User: What is the starting design, and how does it sit on its target? The target is an EthD domain-containing protein from Chloroflexota.

Target: MQKLVFVLQLRDDMGREEALRYWREAHGPIACKLPGLKKYVQDHATAALEGDLQFGGVAELWFDSREALESALASPEWRATLADVPNFAVLERSWGALVDEVAVV

Starting nanobody: EVQLVESGGGLVQPGGSLRLSCAASGRISSSDDMGWFRQAPGKGRELVASIFDDRGSTYYPDSVEGRFTISRDNAKRMVYLQMNSLRAEDTAVYYCAAWEVTSPFDLTSYWGQGTQVTVSS

Computed backbone of the complex, before any changes:
């Protein structure tokens, strides 16, 4: 399994609840069309452990292989997914990475 | 340089209809996504319709589903928003927007100047 992780910053000209609803209900179905996508999880941040919340949440996307992930990134569905991000989040203030998922327990 | 120019806004009665147009110029690919947003006074900017890539896939929030229809004419570089059964809460400035994906993790945003839609008795 190969995993893509994004830490998303929500739009500040949009209420937090509204942006999270968009992410769940509008963006989610778009991202679900990605070819080779095996699992998609949205982690909606609900409370900071200290101070104020610093981000909106984390998107986690699983693919069978690096090759499957790279094919998805080259797809029209990826272009649609990325182009939809500005409707609820700020891409240039968000962070993404390819990760190895290590189950410790 | 990409430019987006909206037209078709105005004053309309509740239950009425308007059609907004957005003319795109410059280097926007026909495969880029486009959409309409609106902003009422004192509120954040709300997405009201998106049209994706060459198959014409669309999205609408619940507040406008069944009343608004986005469409695209790629040959004319035009995007339209047909607004039917208009309500007072639809009163806002409507913006056309486009996003050009420049790499798997980057895009450029383009916005029009906005067009006012006012729904009042």
């Amino acid at each position: 399994m190969q995993k893509l992780v994004f830490v998303l910053q929500l739009r500040d000209d949009m209420g937090r609840e509204e942006a999270l609803r968009y992410w769940r209900e509008a963006h989610g179905p778009i991202a679900c069309k990605l070819p080779g996508l095996k699992k998609y999880v949205q982690d909606h941040a609900t409370a900071a452990l200290e101070g104020d919340l610093q981000f909106g949440g984390v998107a986690e996307l699983w693919f069978d292989s690096r090759e499957a992930l790279e094919s998805a990134l080259a797809s029209p569905e990826w272009r649609a997914t990325l182009a939809d991000v500005p409707n609820f989040a700020v891409l240039e203030r968000s962070w993404g990475a390819l990760v190895d998922e290590v189950a410790v327990v | 340089e990409v430019q987006l120019v909206e037209s078709g806004g105005g004053l309309v009665q509740p239950g009425g209809s308007l059609r907004l147009s957005c003319a795109a110029s410059g280097r926007i690919s026909s495969s880029d996504d486009m959409g309409w947003f609106r902003q009422a006074p004192g509120k954040g900017r709300e997405l009201v319709a998106s049209i994706f890539d060459d198959r014409g896939s669309t999205y609408y929030p619940d507040s406008v589903e069944g009343r608004f229809t986005i469409s695209r004419d790629n040959a004319k570089r035009m995007v339209y928003l047909q607004m039917n059964s208009l309500r007072a809460e639809d009163t806002a400035v409507y913006y056309c927007a486009a996003w050009e994906v420049t790499s798997p993790f980057d895009l450029t945003s383009y916005w029009g100047q906005g067009t006012q839609v006012t729904v009042s008795s």

Expert: The prediction finds no reliable placement for it. All structures and binding outcomes here are computed by a model, not measured. Residues are numbered sequentially along each chain, not by an antibody scheme. Every mutation is in the nanobody, and each candidate is built on and compared with the running best, initially this design.

User: What does D106→H do in CDR3?

Expert: D106 has no contacts to assign, and the candidate comes out about level in the prediction. It also lacks a dependable pose, so little can be learned about the position. The starting design stays.

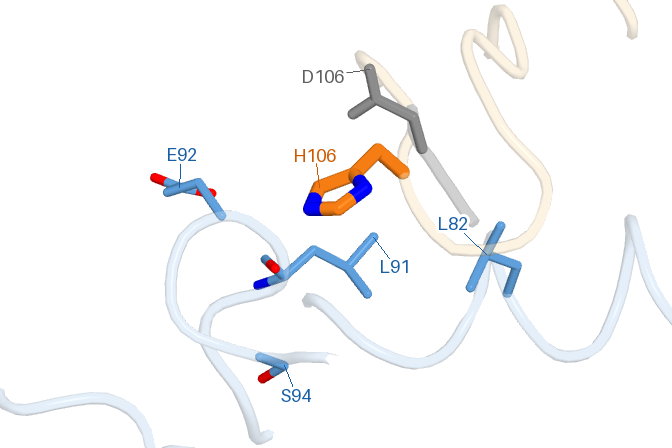
D106→H with target L82, L91, E92 and S94; close-ups show the old side chain in gray, the new in orange and target residues in blue. In every panel, a dashed line is a polar contact in that particular model; only those that persist from model to model count as bonds in the text.

User: And S109→M, also in CDR3 and without a known partner?

Expert: This comes out far ahead in the prediction and becomes the running best. The nanobody now has a defined pose, with M109 against the target's helical A83. A longer, nonpolar side chain probably covers that alanine's methyl group as serine cannot.

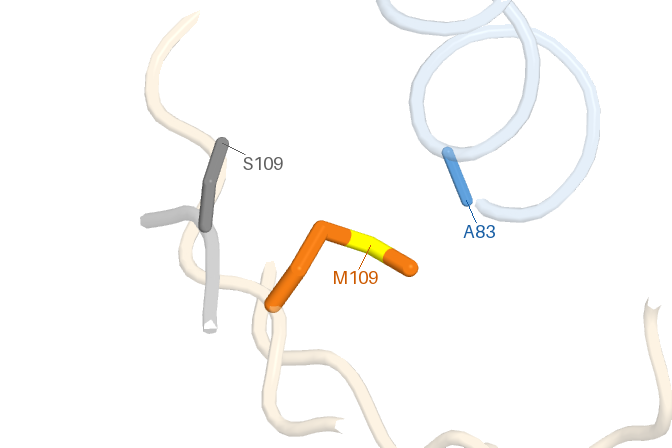
S109→M with target A83.

User: With M109 kept, what about D53→E in CDR2?

Expert: D53 makes no consistent contact with the target. The prediction puts the candidate behind, so it is dropped. E53 keeps the charge and finds no lasting partner either, leaving the loss unexplained by contacts.

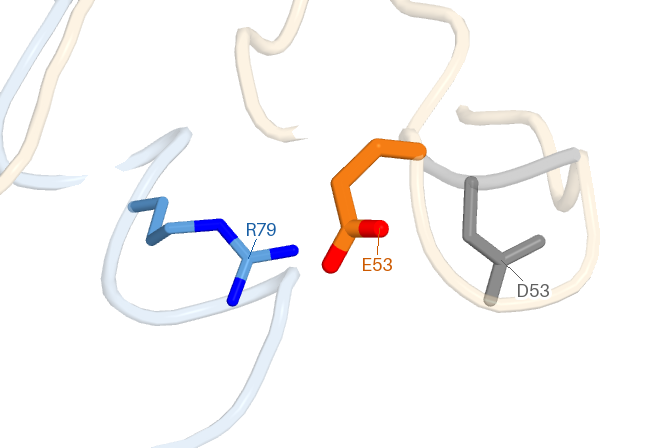
D53→E with target R79.

User: D33 in CDR1 lies against the target's R79 and forms a salt bridge with it. How does D33→L fare?

Expert: It falls far behind in the prediction, with no reliable pose. Leucine is similar in size but cannot pair with arginine's positive charge, which suggests the salt bridge helps anchor the nanobody.

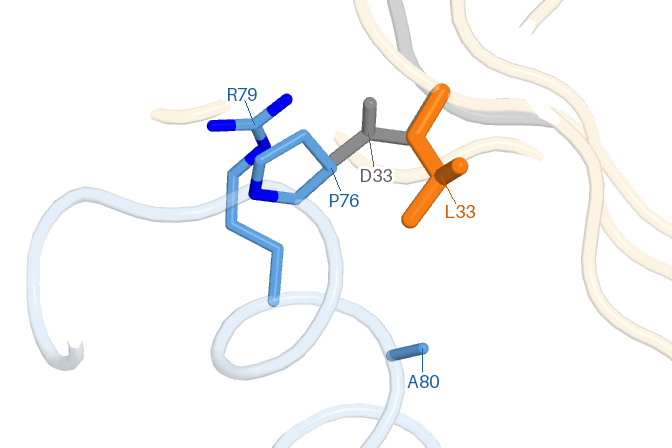
D33→L laid onto the earlier pose, with target P76, R79 and A80.

User: What about D33→E with D106→G?

Expert: D33 has that salt bridge, while D106 only grazes the target's L82. The pair comes out behind in the prediction. E33 keeps the bridge, and G106 brushes target L91. Binder L47 moves from target I30 to A80, binder Y59 gains P76 and E77, and binder R45 and E46 lose target Y22. Glutamate's extra length may nudge the nanobody over, but glycine could also be responsible.

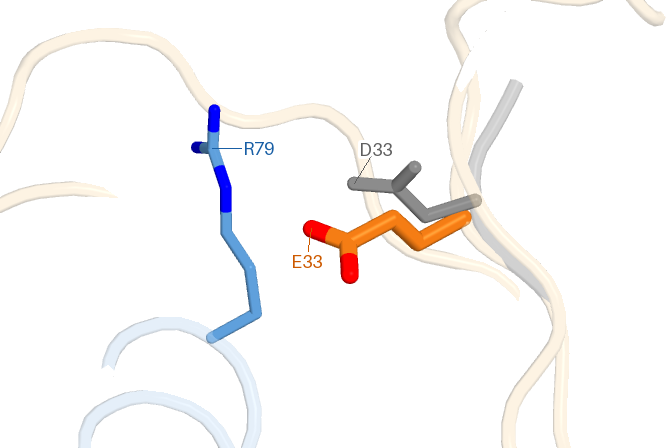
D33→E with target R79, the old binder laid onto the new pose.

User: S50 in CDR2 just brushes the target's A80. What happens with S50→Q?

Expert: A settled pose is lost and the candidate lands far behind in the prediction. There is probably too little room beside that helix for a larger side chain.

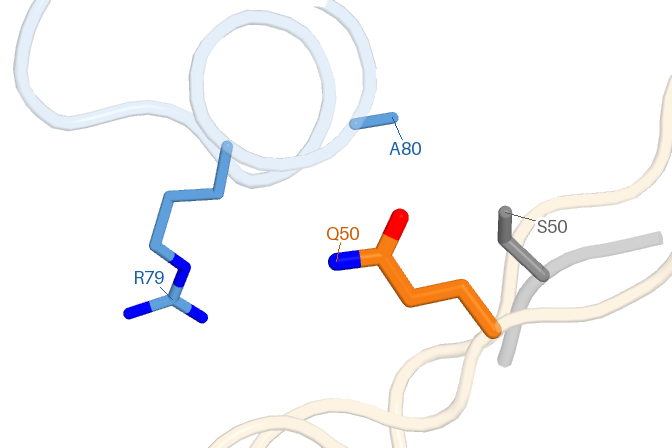
S50→Q with target R79 and A80.

User: And Y59→W, where the CDR2 tyrosine rests on the target's I30 and K33?

Expert: That one comes out behind in the prediction. W59 touches the same two residues, and binder D53 even gains a salt bridge to target R79. The contacts offer no clear reason for the loss.

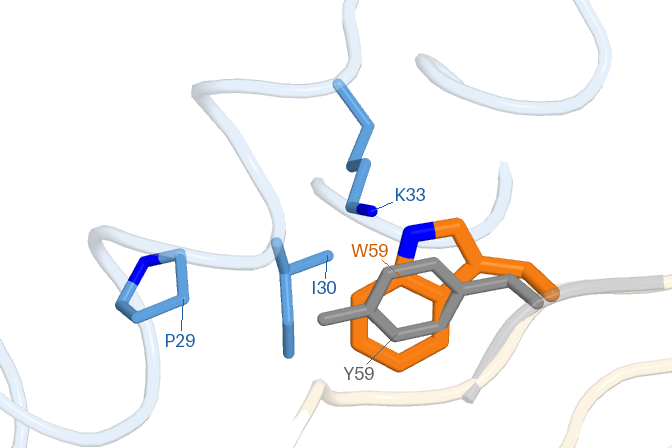
Y59→W with target P29, I30 and K33.

User: P104 in CDR3 touches the target's L73 and makes a backbone hydrogen bond to its W78. What does P104→I do?

Expert: The prediction leaves it far behind, without a trustworthy pose. Isoleucine is nonpolar too, so its bulk or a change in loop shape may be the trouble.

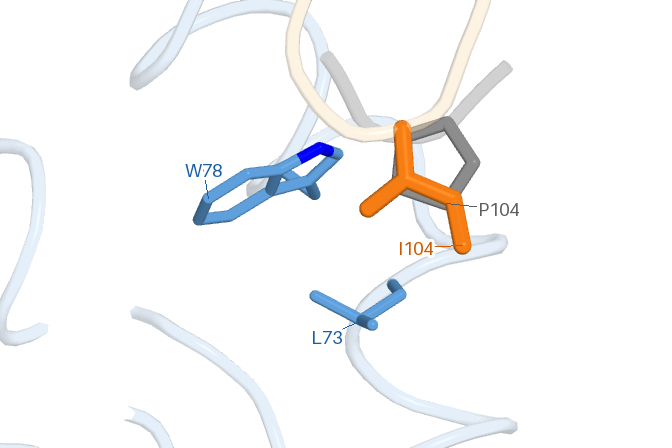
P104→I with target L73 and W78.

User: Suppose P104→L is combined with D33→E, changing the residues that meet target L73, W78 and R79?

Expert: Together they come out behind in the prediction, although both positions keep their contacts. Binder L47 and Y59 leave target I30 for A80, Y59 also reaches target E77, and binder E46 loses target Y22. The drift resembles the earlier E33 candidate's, hinting at the glutamate, though neither mutation is tested alone.

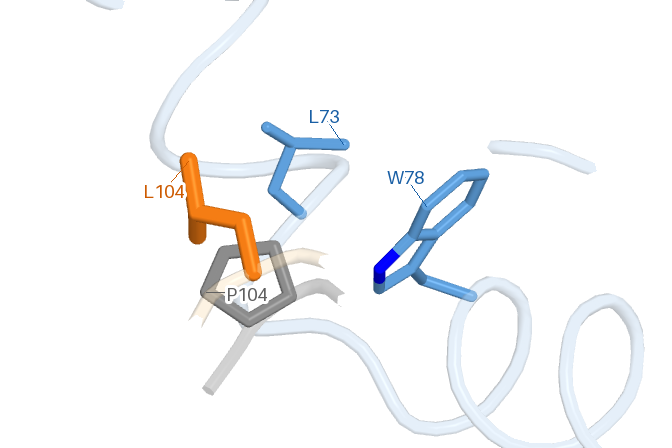
P104→L with target L73 and W78.

User: How about D33→W with L107→P?

Expert: D33 pairs with target R79, and L107 in CDR3 nestles among target L82, A83, P86 and L91. This candidate ends far behind in the prediction and cannot be placed reliably. Tryptophan removes the charge, while proline shortens a nonpolar side chain and constrains the backbone. Either could be enough.

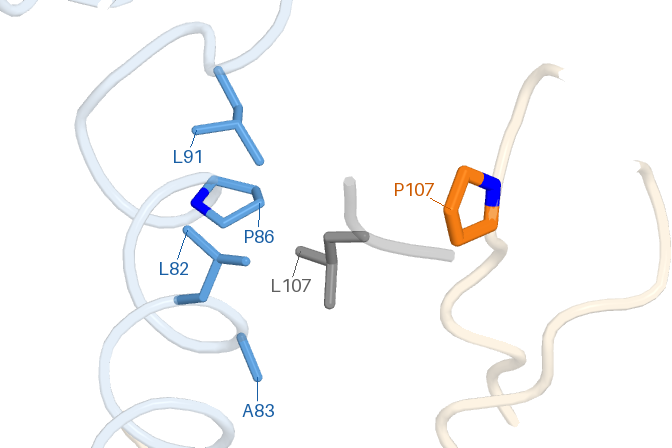
L107→P laid onto the earlier pose, with target L82, A83, P86 and L91.

User: What does D106→H do with M109 present, now that D106 lightly touches the target's L82?

Expert: Here it comes out far behind in the prediction, and the pose is no longer defined. So light a contact does not explain this. The earlier tie probably reflects a design with no pose to lose.

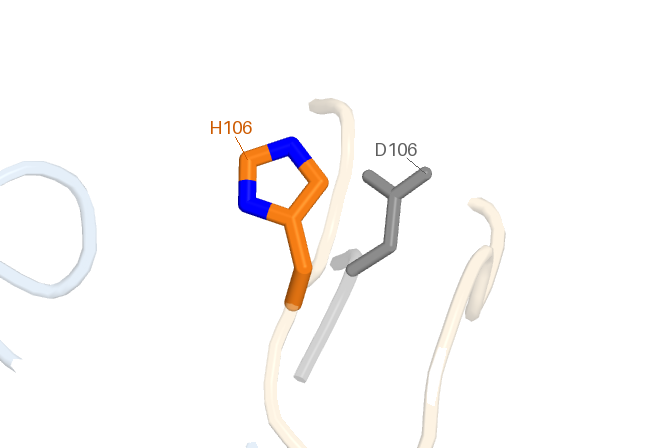
D106→H, with no target residue close enough to draw.

User: W99 and M109, both in CDR3, lie against the target's A83. What about W99→K with M109→I?

Expert: In the prediction the pair drops far behind, with no stable placement. Lysine puts a positive charge near target R79 in place of a broad ring, and isoleucine is shorter and more branched than methionine. The cover over A83 may suffer from either.

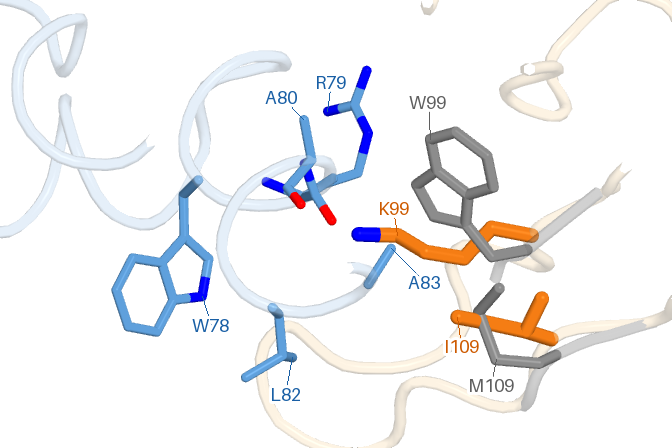
W99→K and M109→I laid onto the earlier pose, with target W78, R79, A80, L82 and A83.

User: And V101→H, at a CDR3 residue touching the target's R79 and L82?

Expert: Far behind is where the prediction puts it, again without a dependable pose. Compact valine likely fits between leucine and the nonpolar stem of arginine better than a larger, polar ring does.

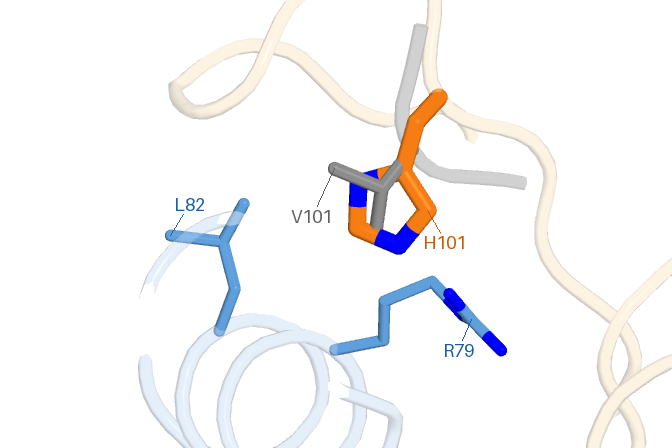
V101→H with target R79 and L82.

User: What about S103→G with P104→V?

Expert: S103 has no lasting partner, while P104 has its contact with target L73 and its hydrogen bond to W78. The pair comes out far ahead in the prediction and becomes the running best. V104 keeps both interactions and also nestles against W78, while G103 makes no steady contact. Binder W99 gains target A80, and binder R45 loses its backbone hydrogen bond to target Y22. Valine may fit better than the larger isoleucine and leucine, or glycine may let the loop settle; the credit cannot be divided.

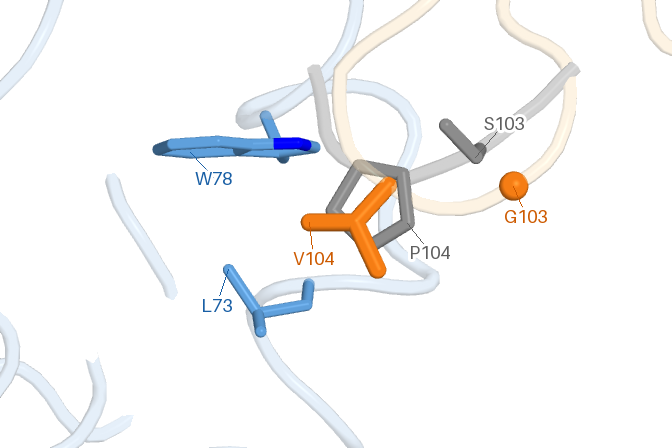
S103→G and P104→V with target L73 and W78.

User: Carrying those forward, what does D54→S do? This CDR2 aspartate has no consistent target contact.

Expert: It comes out far behind in the prediction. S54 finds no partner either, but binder W99 loses target A80 and binder F105 loses target W78. The effect seems indirect, perhaps through loop shape or lost negative charge near target R79.

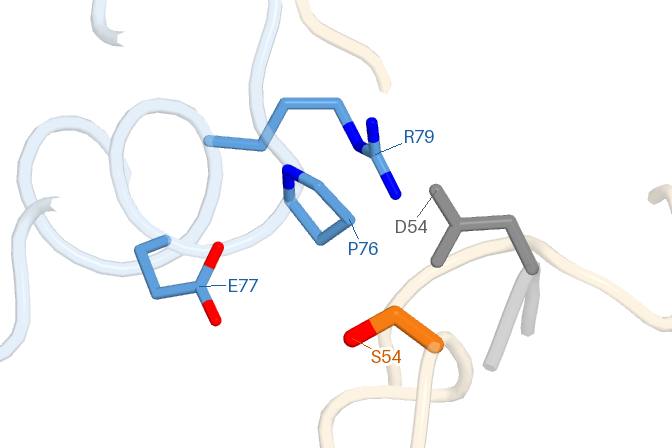
D54→S with target P76, E77 and R79.

User: And Y59→F with W99→F?

Expert: Y59 rests on target I30 and K33. W99 covers target R79, A80 and A83 and hydrogen bonds to R79's backbone. The prediction places this candidate far behind. F99 loses that bond and A80, and binder L107 loses target L91. Yet F59 adds target E77 and A80, binder F37 and F52 gain target A83 and R79 respectively, and binder Y60 gains a backbone hydrogen bond to target K33. Losing tryptophan's ring NH is a plausible cause, though tyrosine's hydroxyl disappears too.

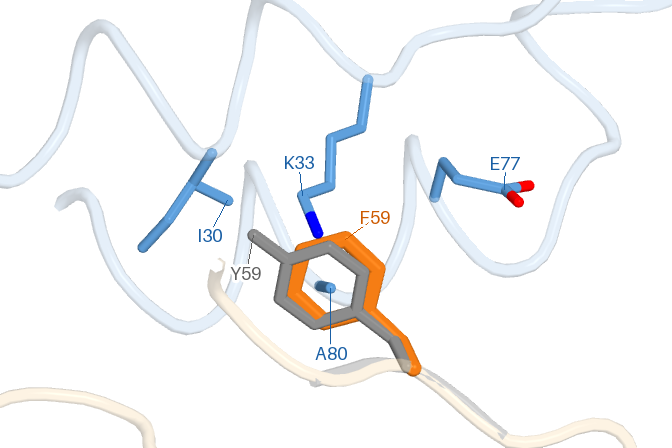
Y59→F with target I30, K33, E77 and A80, the old binder laid onto the new pose.

User: F52 in CDR2 lies across the target's P76, E77 and A80. How does F52→S fare?

Expert: It comes out ahead in the prediction, making it the running best. S52 touches only P76, while binder Y59 gains target P29. Removing a bulky ring beside the acidic E77 may let CDR2 sit more comfortably, despite touching less.

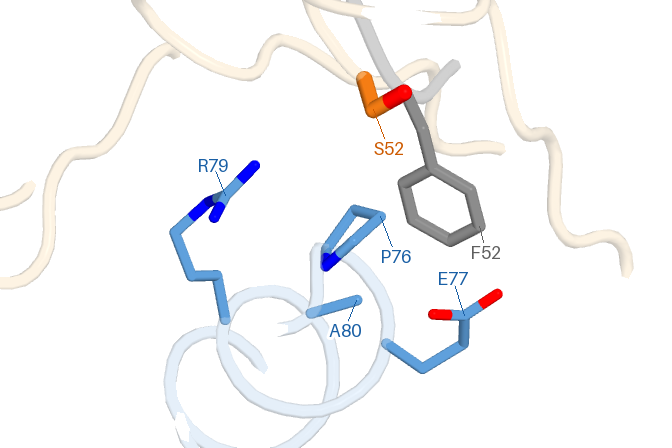
F52→S with target P76, E77, R79 and A80.

User: With S52 kept, what about S50→L and S57→L? In CDR2, S50 grazes target A80 and S57 meets target P76.

Expert: These finish far behind in the prediction and are dropped. L50 presses on target P76, R79 and A80, L57 stays on P76, and the pose shifts. Binder L47 trades target I30 for A80, and binder Y59 gains E77 and A80, while binder F37 and E46 lose target N87 and Y22 respectively. As with glutamine, bulk at 50 may wedge the nanobody out of place, though L57 could contribute.

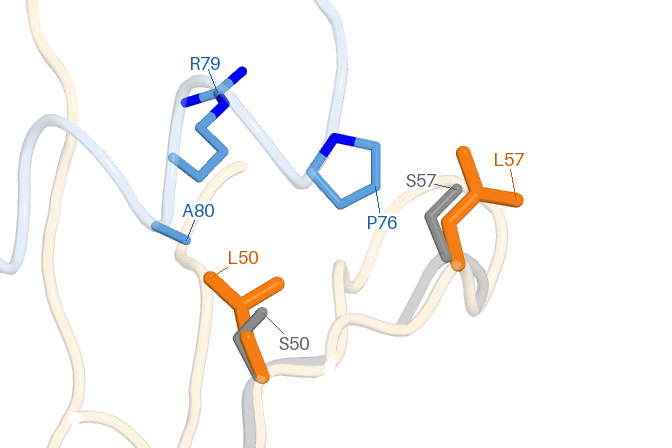
S50→L and S57→L with target P76, R79 and A80, the old binder laid onto the new pose.

User: What does S29→T do, at a CDR1 position with no regular target contact?

Expert: The two designs come out about even in the prediction, so S29 stays. T29 also has no steady partner, consistent with a conservative change outside the interface.

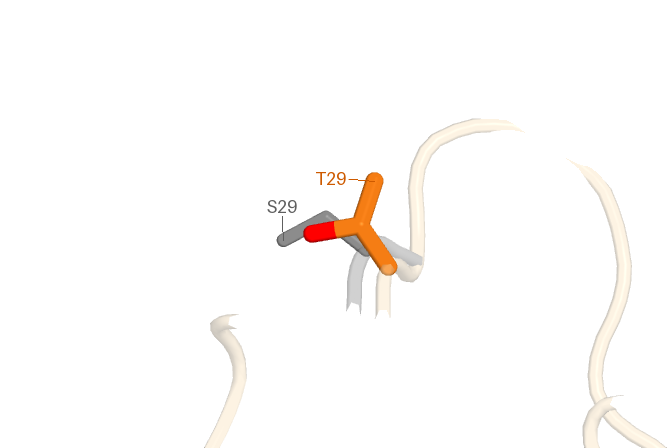
S29→T, with no target residue close enough to draw.

User: Which design is best overall?

Expert: The one carrying F52→S, S103→G, P104→V and S109→M. It comes out far ahead of the start in the prediction, with a confidently modelled interface.

Final nanobody: EVQLVESGGGLVQPGGSLRLSCAASGRISSSDDMGWFRQAPGKGRELVASISDDRGSTYYPDSVEGRFTISRDNAKRMVYLQMNSLRAEDTAVYYCAAWEVTGVFDLTMYWGQGTQVTVSS

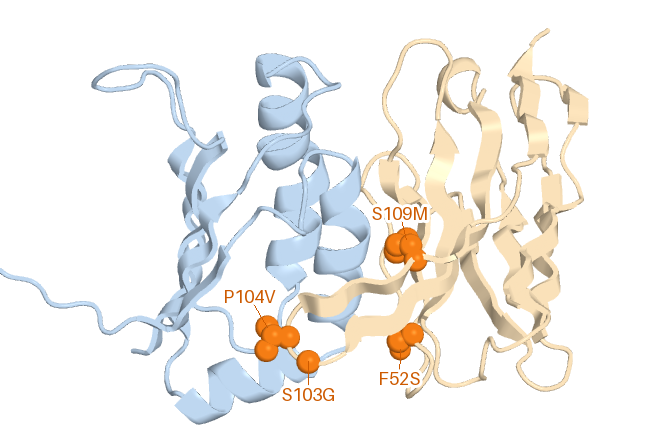
The final complex, with the target pale blue, the binder pale orange and side chains that differ from the start as orange spheres.

User: What does this target want from a binder?

Expert: The predictions favor nonpolar CDR3 side chains along the target's mostly helical surface: V101 on target R79 and L82, V104 on L73 and W78 with G103 beside it, F105 on F6 and L82, L107 among L82, A83, P86 and L91, and M109 on A83. Target R79 is best served by a short acid at binder 33 and a tryptophan at 99 that hydrogen bonds to its backbone.

In CDR2, they favor small serines at 50, 52 and 57, and tyrosine at 59 against target P29, I30 and K33. The framework completes the modelled interface, with F37 on target A83 and N87, R45 hydrogen bonding to N87, E46 on Y22 and L47 on I30.

They argue against removing the charge at binder 33, enlarging 50, or placing histidine at 101 or 106. The binder's aspartates at 53 and 54 are worth keeping despite having no steady partner, and extra contacts alone do not promise stronger predicted binding.